# Shaping a minibinder against Auracyanin-A

A protein surface built largely from loops poses a mixed chemical problem. Its nonpolar side chains can be covered, but among them lie charged groups and backbone atoms that need new partners once water is displaced. The target here, the blue copper protein Auracyanin-A from Chloroflexus aurantiacus, presented such a site to a helical minibinder of 66 residues.

Target sequence: CGGGGSSGGSTGGGSGSGPVTIEIGSKGEELAFDKTELTVSAGQTVTIRFKNNSAVQQHNWILVKGGEAEAANIANAGLSAGPAANYLPADKSNIIAESPLANGNETVEVTFTAPAAGTYLYICTVPGHYPLMQGKLVVN

Starting binder sequence: SKEYREIYKKLKKRSKNAANFLLQLVNHPEVFREFKRDQPKQFEADKEVYREKGFDEIAEAMEELA

A model of the two together, with the target as the first chain:
Amino acid sequence: CGGGGSSGGSTGGGSGSGPVTIEIGSKGEELAFDKTELTVSAGQTVTIRFKNNSAVQQHNWILVKGGEAEAANIANAGLSAGPAANYLPADKSNIIAESPLANGNETVEVTFTAPAAGTYLYICTVPGHYPLMQGKLVVN
Amino acid sequence: SKEYREIYKKLKKRSKNAANFLLQLVNHPEVFREFKRDQPKQFEADKEVYREKGFDEIAEAMEELA
Repeated sequence: CGGGGSSGGSTGGGSGSGPVTIEIGSKGEELAFDKTELTVSAGQTVTIRFKNNSAVQQHNWILVKGGEAEAANIANAGLSAGPAANYLPADKSNIIAESPLANGNETVEVTFTAPAAGTYLYICTVPGHYPLMQGKLVVN
Repeated sequence: SKEYREIYKKLKKRSKNAANFLLQLVNHPEVFREFKRDQPKQFEADKEVYREKGFDEIAEAMEELA
């Protein structure tokens, strides 16, 4: 299940189980996310607001179902897909959520339901980025 | 090639992910040539990041193969 329709306004506040919007960006041009660990609750409606802080690089935020092997497979299969396909394979079976491709200085969003409790990888699949550009989504 | 095989083995000891990227550069150079042609500023910026992170082998492979 890729992101569903946008749900309106996450409110700022201390609720741990209601909808949440999490801001994360690229760390300048370093081929890195500026946060390497995010925490959510299973079943929570989550919106990732991803800001690409590079004027030169493209980035996406892709949440993987599975571990390092699945992440590598997605990134490798996405190499030849090109920007119109968001550098992703047609087979989405191990992709929990995919942001649009963020061009320079763009902010993009994806909304998804947090999966079962566990630790998941999020990556950028633009060619050559995933070896340096990974983080963990911890789902409680 | 024989050269990249030895570089891969050495690189894998440092970073499995970087070694896998080298393997993709070697096995699919046309994909990276297209990327360099279509996104030359991004390609150059990415290459310099790999150099800055101490992966000169990757930056050199990007120069040679793409």

All structures and binding effects were computed, and none was measured. Each design was made from, and compared with, the best design so far, called the parent.

In the starting model, the binder's second and third helices lay against target N76, L79, S80 and the loop running from V126 to L132. Its fourth helix supplied hydrogen bonds through Q42, D46 and Y50.

## The surface around target Q58

The first design carried Q42L and F55V, and its predicted affinity fell sharply. Binder Q42 had rested against target V56, Q57 and Q58, hydrogen bonding to the side chain and backbone of Q58, while binder F55, in a loop, grazed target L132. A leucine side chain cannot make those bonds, but the variant could not be placed reliably on the target, so the cause remained unresolved.

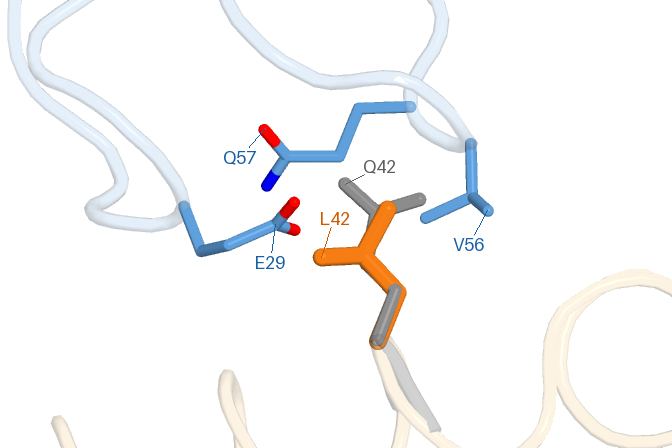
Q42L near target E29, V56 and Q57, with the parent overlaid on the new pose, the old side chain gray, the new one orange and target residues blue. Only one of the repeated predictions is pictured each time, with dashes for its possible hydrogen bonds; the text follows the consensus of the predictions, so the two can differ.

With F21H and Q42M, the computed affinity stayed about where it was, and the parent was retained. Histidine, another flat ring, kept the contacts of binder F21 with target G128 and P131. Binder M42 gave up the hydrogen bonds but lay against target Q57, Q58 and V126, suggesting that nonpolar contact could substitute for them.

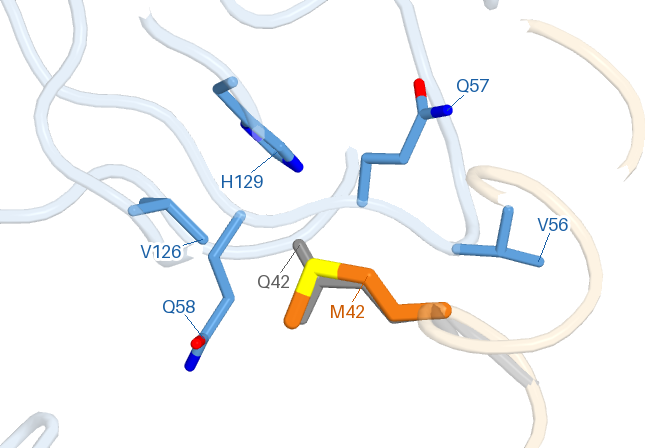
Q42M beside target V56, Q57, Q58, V126 and H129.

## The second helix at target P131

The N17P and A18P variant, set against the parent, was predicted to bind slightly more weakly. Binder position 17 kept target P131 but exchanged Y130 for E68, while binder P18 touched target P131 more fully than alanine had. Proline lacks the backbone hydrogen used in helical bonding, so strain may have offset the closer fit.

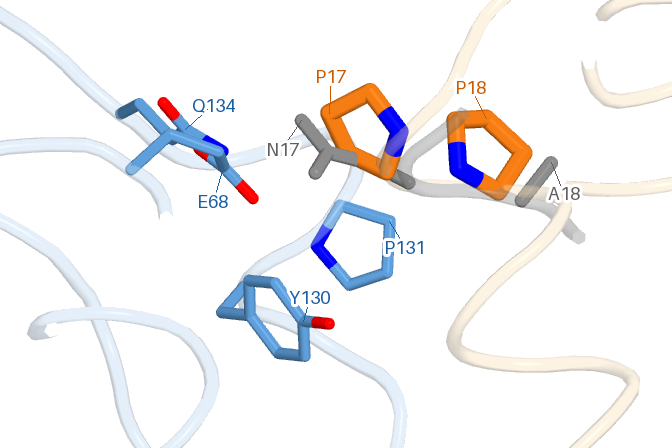
N17P and A18P near target E68, Y130, P131 and Q134.

When the binder carried A18M alone, its modelled affinity slipped slightly. Alanine had only brushed target P131, whereas methionine reached both P131 and L132. Elsewhere, binder D46 lost its packing against target H129. The long side chain may have shifted the binder enough to cancel its own added contact, and the parent was kept.

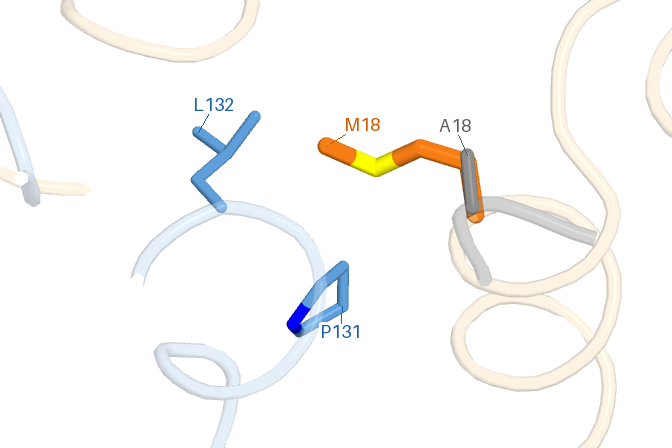
A18M beside target P131 and L132.

## The fourth helix at target L31 and H129

With N17W and D46Q, predicted affinity dropped steeply. Tryptophan added target E68 and Q134 to the contacts of binder position 17. Binder D46 had lain against target L31 and H129 and hydrogen bonded to Q57 and H129. The longer glutamine left these partners, bonding instead to the target's P127 backbone and touching G128. That rearrangement was a plausible cost, although the bulky tryptophan could have shared responsibility.

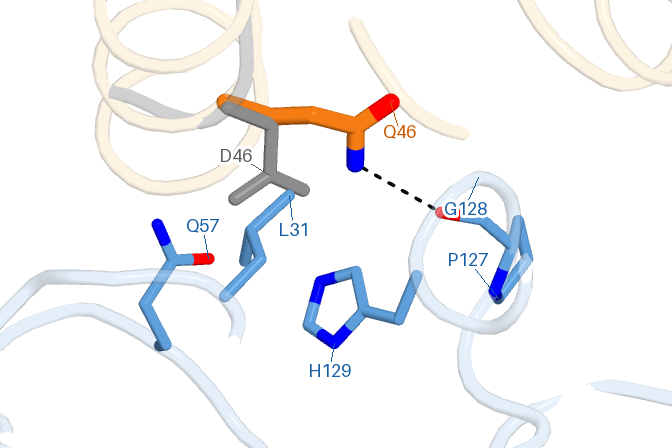
D46Q among target L31, Q57, P127, G128 and H129.

Compared with the parent, the A45Y and Y50M variant was computed to bind far more weakly. Binder position 45, previously at the margin, gained a hydrogen bond to target E29. Methionine at binder position 50 kept target L132 but lost L31 and the hydrogen bond to the G128 backbone. Tyrosine's combination of ring and hydroxyl probably suited position 50, though neither mutation was tested alone.

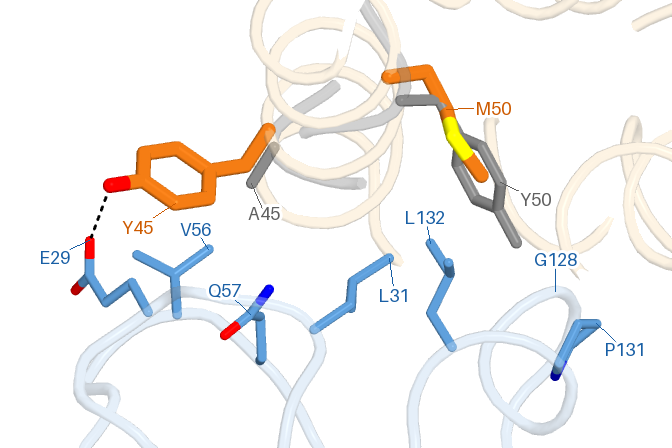
Y50M and A45Y with target residues including E29, L31, G128 and L132.

When the binder carried Q39Y and D46S, its expected affinity held roughly steady, leaving the starting design as parent. Binder loop residue 39 went from skimming target Q58 to contacting P83. Serine at binder position 46 kept only the hydrogen bond to target Q57. Aspartate therefore appeared replaceable, although the new tyrosine contact might have masked a loss.

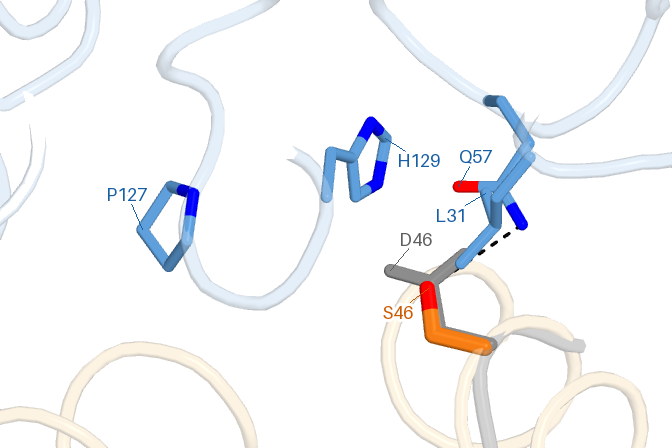
D46S near target L31, Q57, P127 and H129.

## The flanks at target Y130 and Q57

With N17A and K53R, predicted affinity rose slightly, and this design became the parent. Binder A17 touched target Y130 and P131 as asparagine had, while binder R53, on the fourth helix, remained peripheral, brushing target L31 as well as E30 and L132. Alanine favors helices and costs little to desolvate, which may have helped, but the contacts offered no clear explanation.

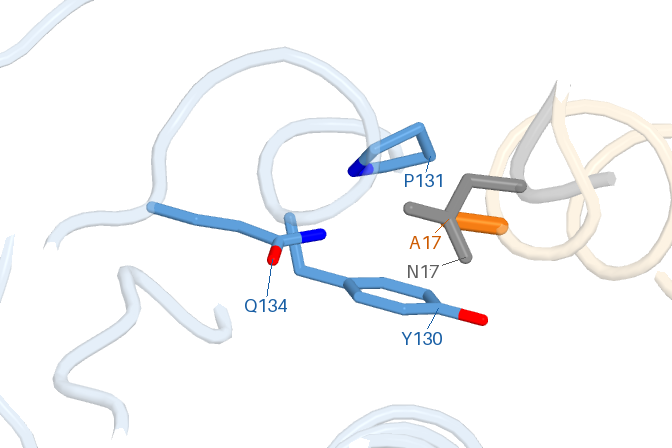
N17A beside target Y130, P131 and Q134.

The Q42M variant and the new parent were predicted to bind about equally, and the mutation was not kept. Methionine retained target Q57 and Q58 and traded the Q58 backbone hydrogen bond for contact with V126. Binder F35 lost its own contact with target V126, so coverage seemed mainly to have been redistributed.

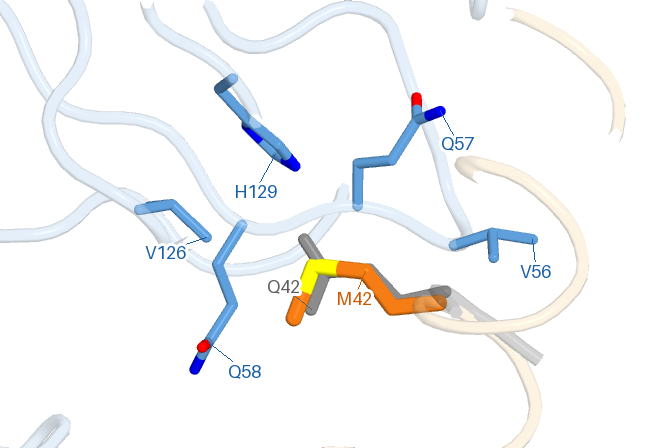
Q42M among target V56, Q57, Q58, V126 and H129.

When the binder carried A17F, its computed affinity fell. Phenylalanine kept target Y130 and P131 and extended to E68 and Q134, just as tryptophan had. This single mutation suggested that a large ring was poorly suited here, perhaps because it screened those polar target residues from water without offering hydrogen bonds.

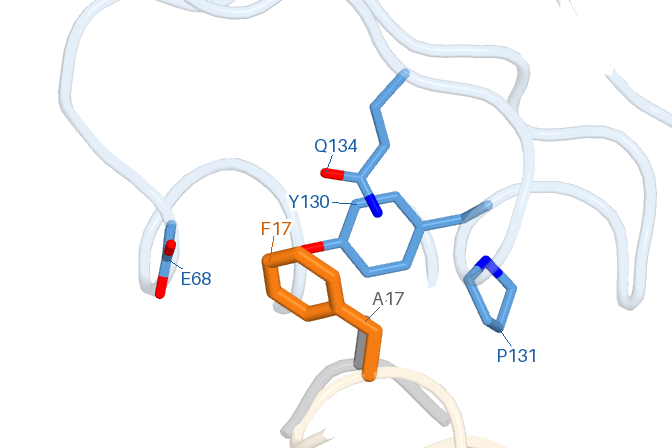
A17F near target E68, Y130, P131 and Q134.

## The acidic edge at target E29 and E30

With V49A, modelled affinity rose, and the mutation was carried forward. Alanine on the fourth helix touched the same target residues as valine, E30 and L31. Meanwhile binder A45 settled against target Q57, and binder R53 gained a hydrogen bond to the target's L31 backbone. The smaller side chain probably let the helix sit closer, benefiting its neighbors.

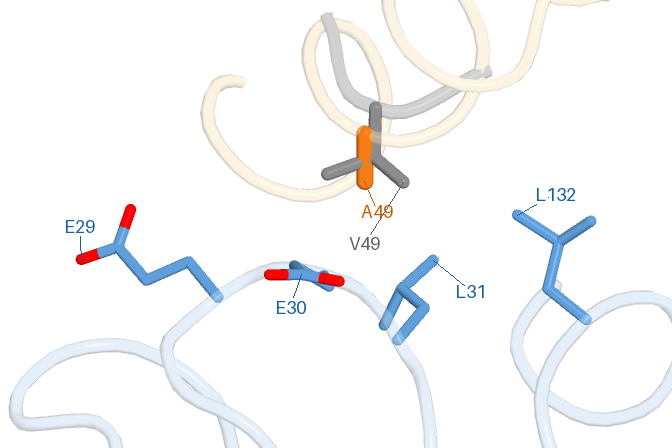
V49A beside target E29, E30, L31 and L132.

Set against this parent, the A45K and R53K variant was expected to bind about the same and was not adopted. Binder K45 kept target Q57, reached V56 and formed a salt bridge with E29. Binder K53 paired with target E30 but surrendered arginine's contact with L132 and its hydrogen bonds to the E30 and L31 backbone. Exposed salt bridges compete with water, and these may only have repaid what was lost.

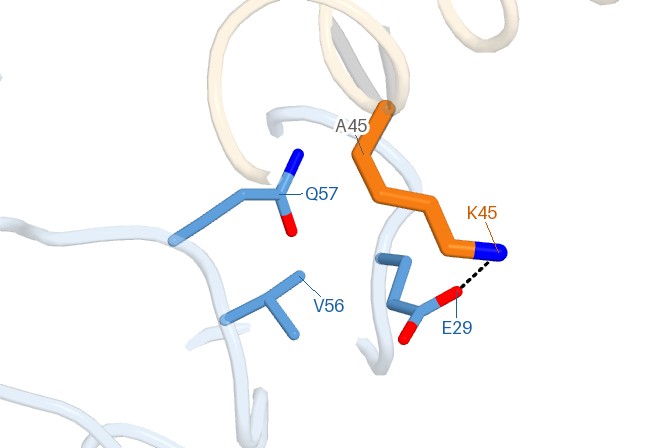
A45K near target E29, V56 and Q57.

## The surface around target V126 and P127

When Q42M was placed in the parent containing A49, predicted affinity held approximately steady, and glutamine was retained. Methionine again reached target V126 as binder F35 lost it, and the hydrogen bonds to target Q58 disappeared. The repeated result suggested that these bonds offered little advantage over nonpolar contact.

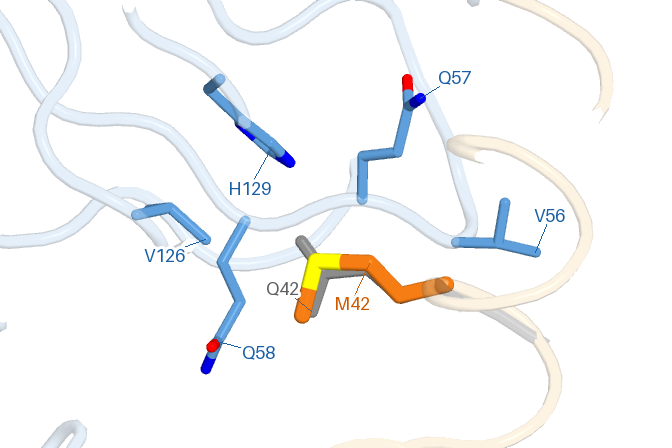
Q42M with target V56, Q57, Q58, V126 and H129.

With F35V and Q42S, computed affinity stayed near that of the parent, which remained in place. Binder F35, on the third helix, had covered target V126 and P127, whereas valine made no persistent contact. Binder S42 touched only target Q57. New contacts of binder H28 with target L79 and binder A45 with target E29 may have compensated, and neither original side chain appeared indispensable.

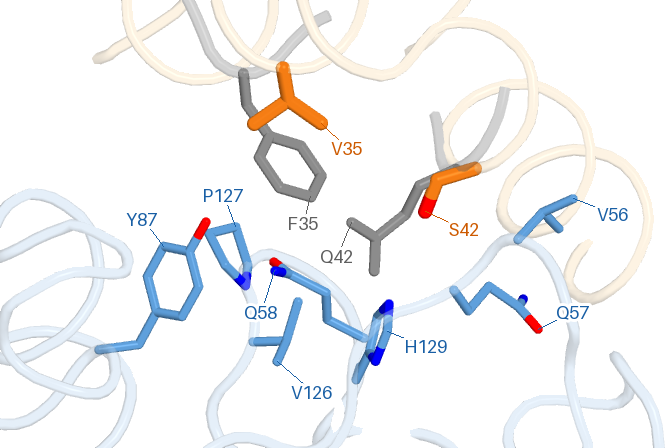
Q42S and F35V with target residues including Q57, Q58, V126 and P127.

The Q24K and D46N variant was predicted to bind far more weakly than the parent. Binder K24, on the second helix, still lay against target N76 and L79, but binder N20 lost its hydrogen bond to target N76. Binder N46 kept the bonds to target Q57 and H129 and added one to the P127 backbone, while losing its packing against H129. Both amides tried at position 46 thus bonded to target P127, perhaps marking a less favorable seating. Lost charge alone was an incomplete explanation, since serine had been tolerated, and the lysine could also have contributed.

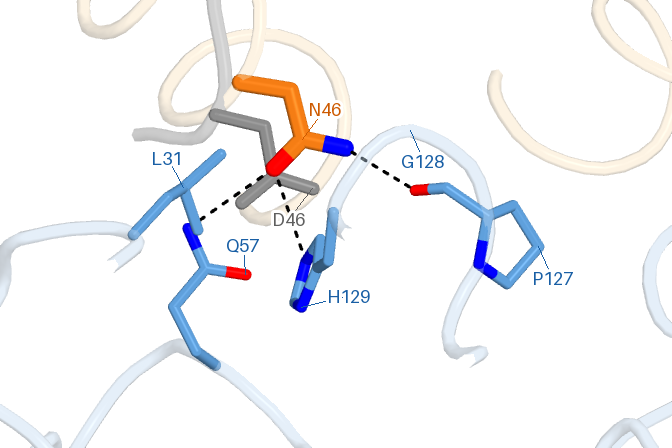
D46N among target L31, Q57, P127, G128 and H129.

When the binder carried A18V and F35I, its predicted affinity rose, and both mutations were kept. Binder V18 rested on target P131, which alanine had scarcely reached, without extending to L132 as methionine had. Binder I35 kept target P127 and released V126. Elsewhere, binder Q24 gained a hydrogen bond to target N76, and binder H28 and V31 reached target L79 and P127, respectively, while binder Q42 loosened its hold on target Q58. The compact branched side chains may have improved the seating of both helices, but their contributions could not be separated.

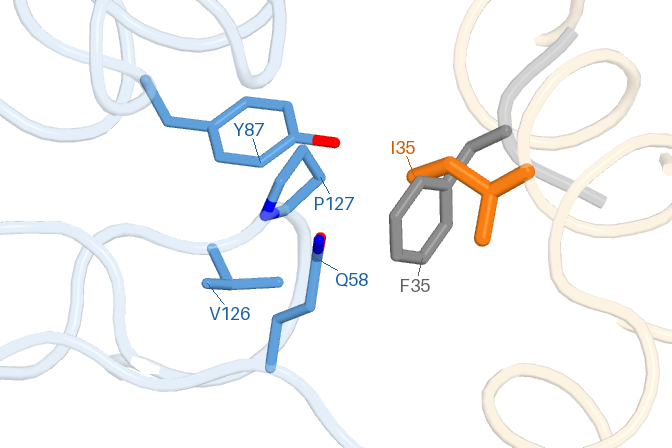
F35I near target Q58, Y87, V126 and P127.

## The whole interface

This last design was the best overall. It carried N17A, A18V, F35I, V49A and K53R, and was predicted to bind far more tightly than the starting design.

Final binder sequence: SKEYREIYKKLKKRSKAVANFLLQLVNHPEVFREIKRDQPKQFEADKEAYRERGFDEIAEAMEELA

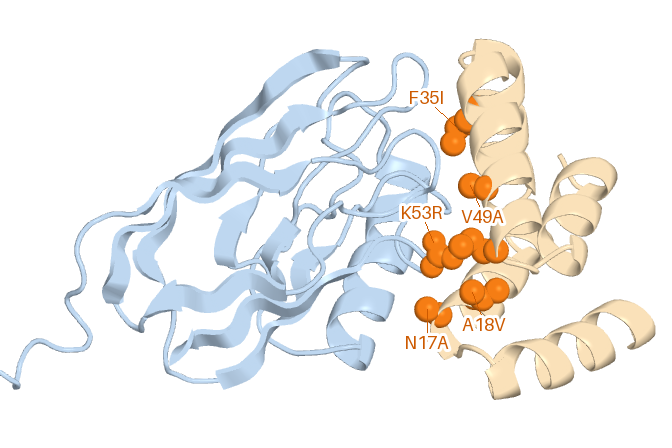
The final complex, with the target pale blue, the binder pale orange and the side chains that differ from the start shown as orange spheres.

The predictions favored a binder that covered the target's prolines and leucines with closely fitting side chains. Binder A17 and V18 met target P131, while binder V31, F32 and I35 covered the patch formed by target L79 and P127. The clearest single gain came from alanine at binder position 49, opposite target E30 and L31. The gains with A17 and R53, and with V18 and I35, were established only as pairs.

On the polar side, the predictions favored keeping binder D46 against target Q57 and H129, binder Y50 against the target's G128 backbone, and binder Q24 beside target N76, although this evidence also came from paired mutations. Binder position 42 accepted glutamine, methionine or, alongside F35V, serine, and added salt bridges at the acidic edge brought no net benefit. The changes to avoid in the binder were large aromatic rings at 17, methionine at 18 and, less certainly, prolines at these positions, amides at 46, and the combinations of A45Y with Y50M and Q42L with F55V.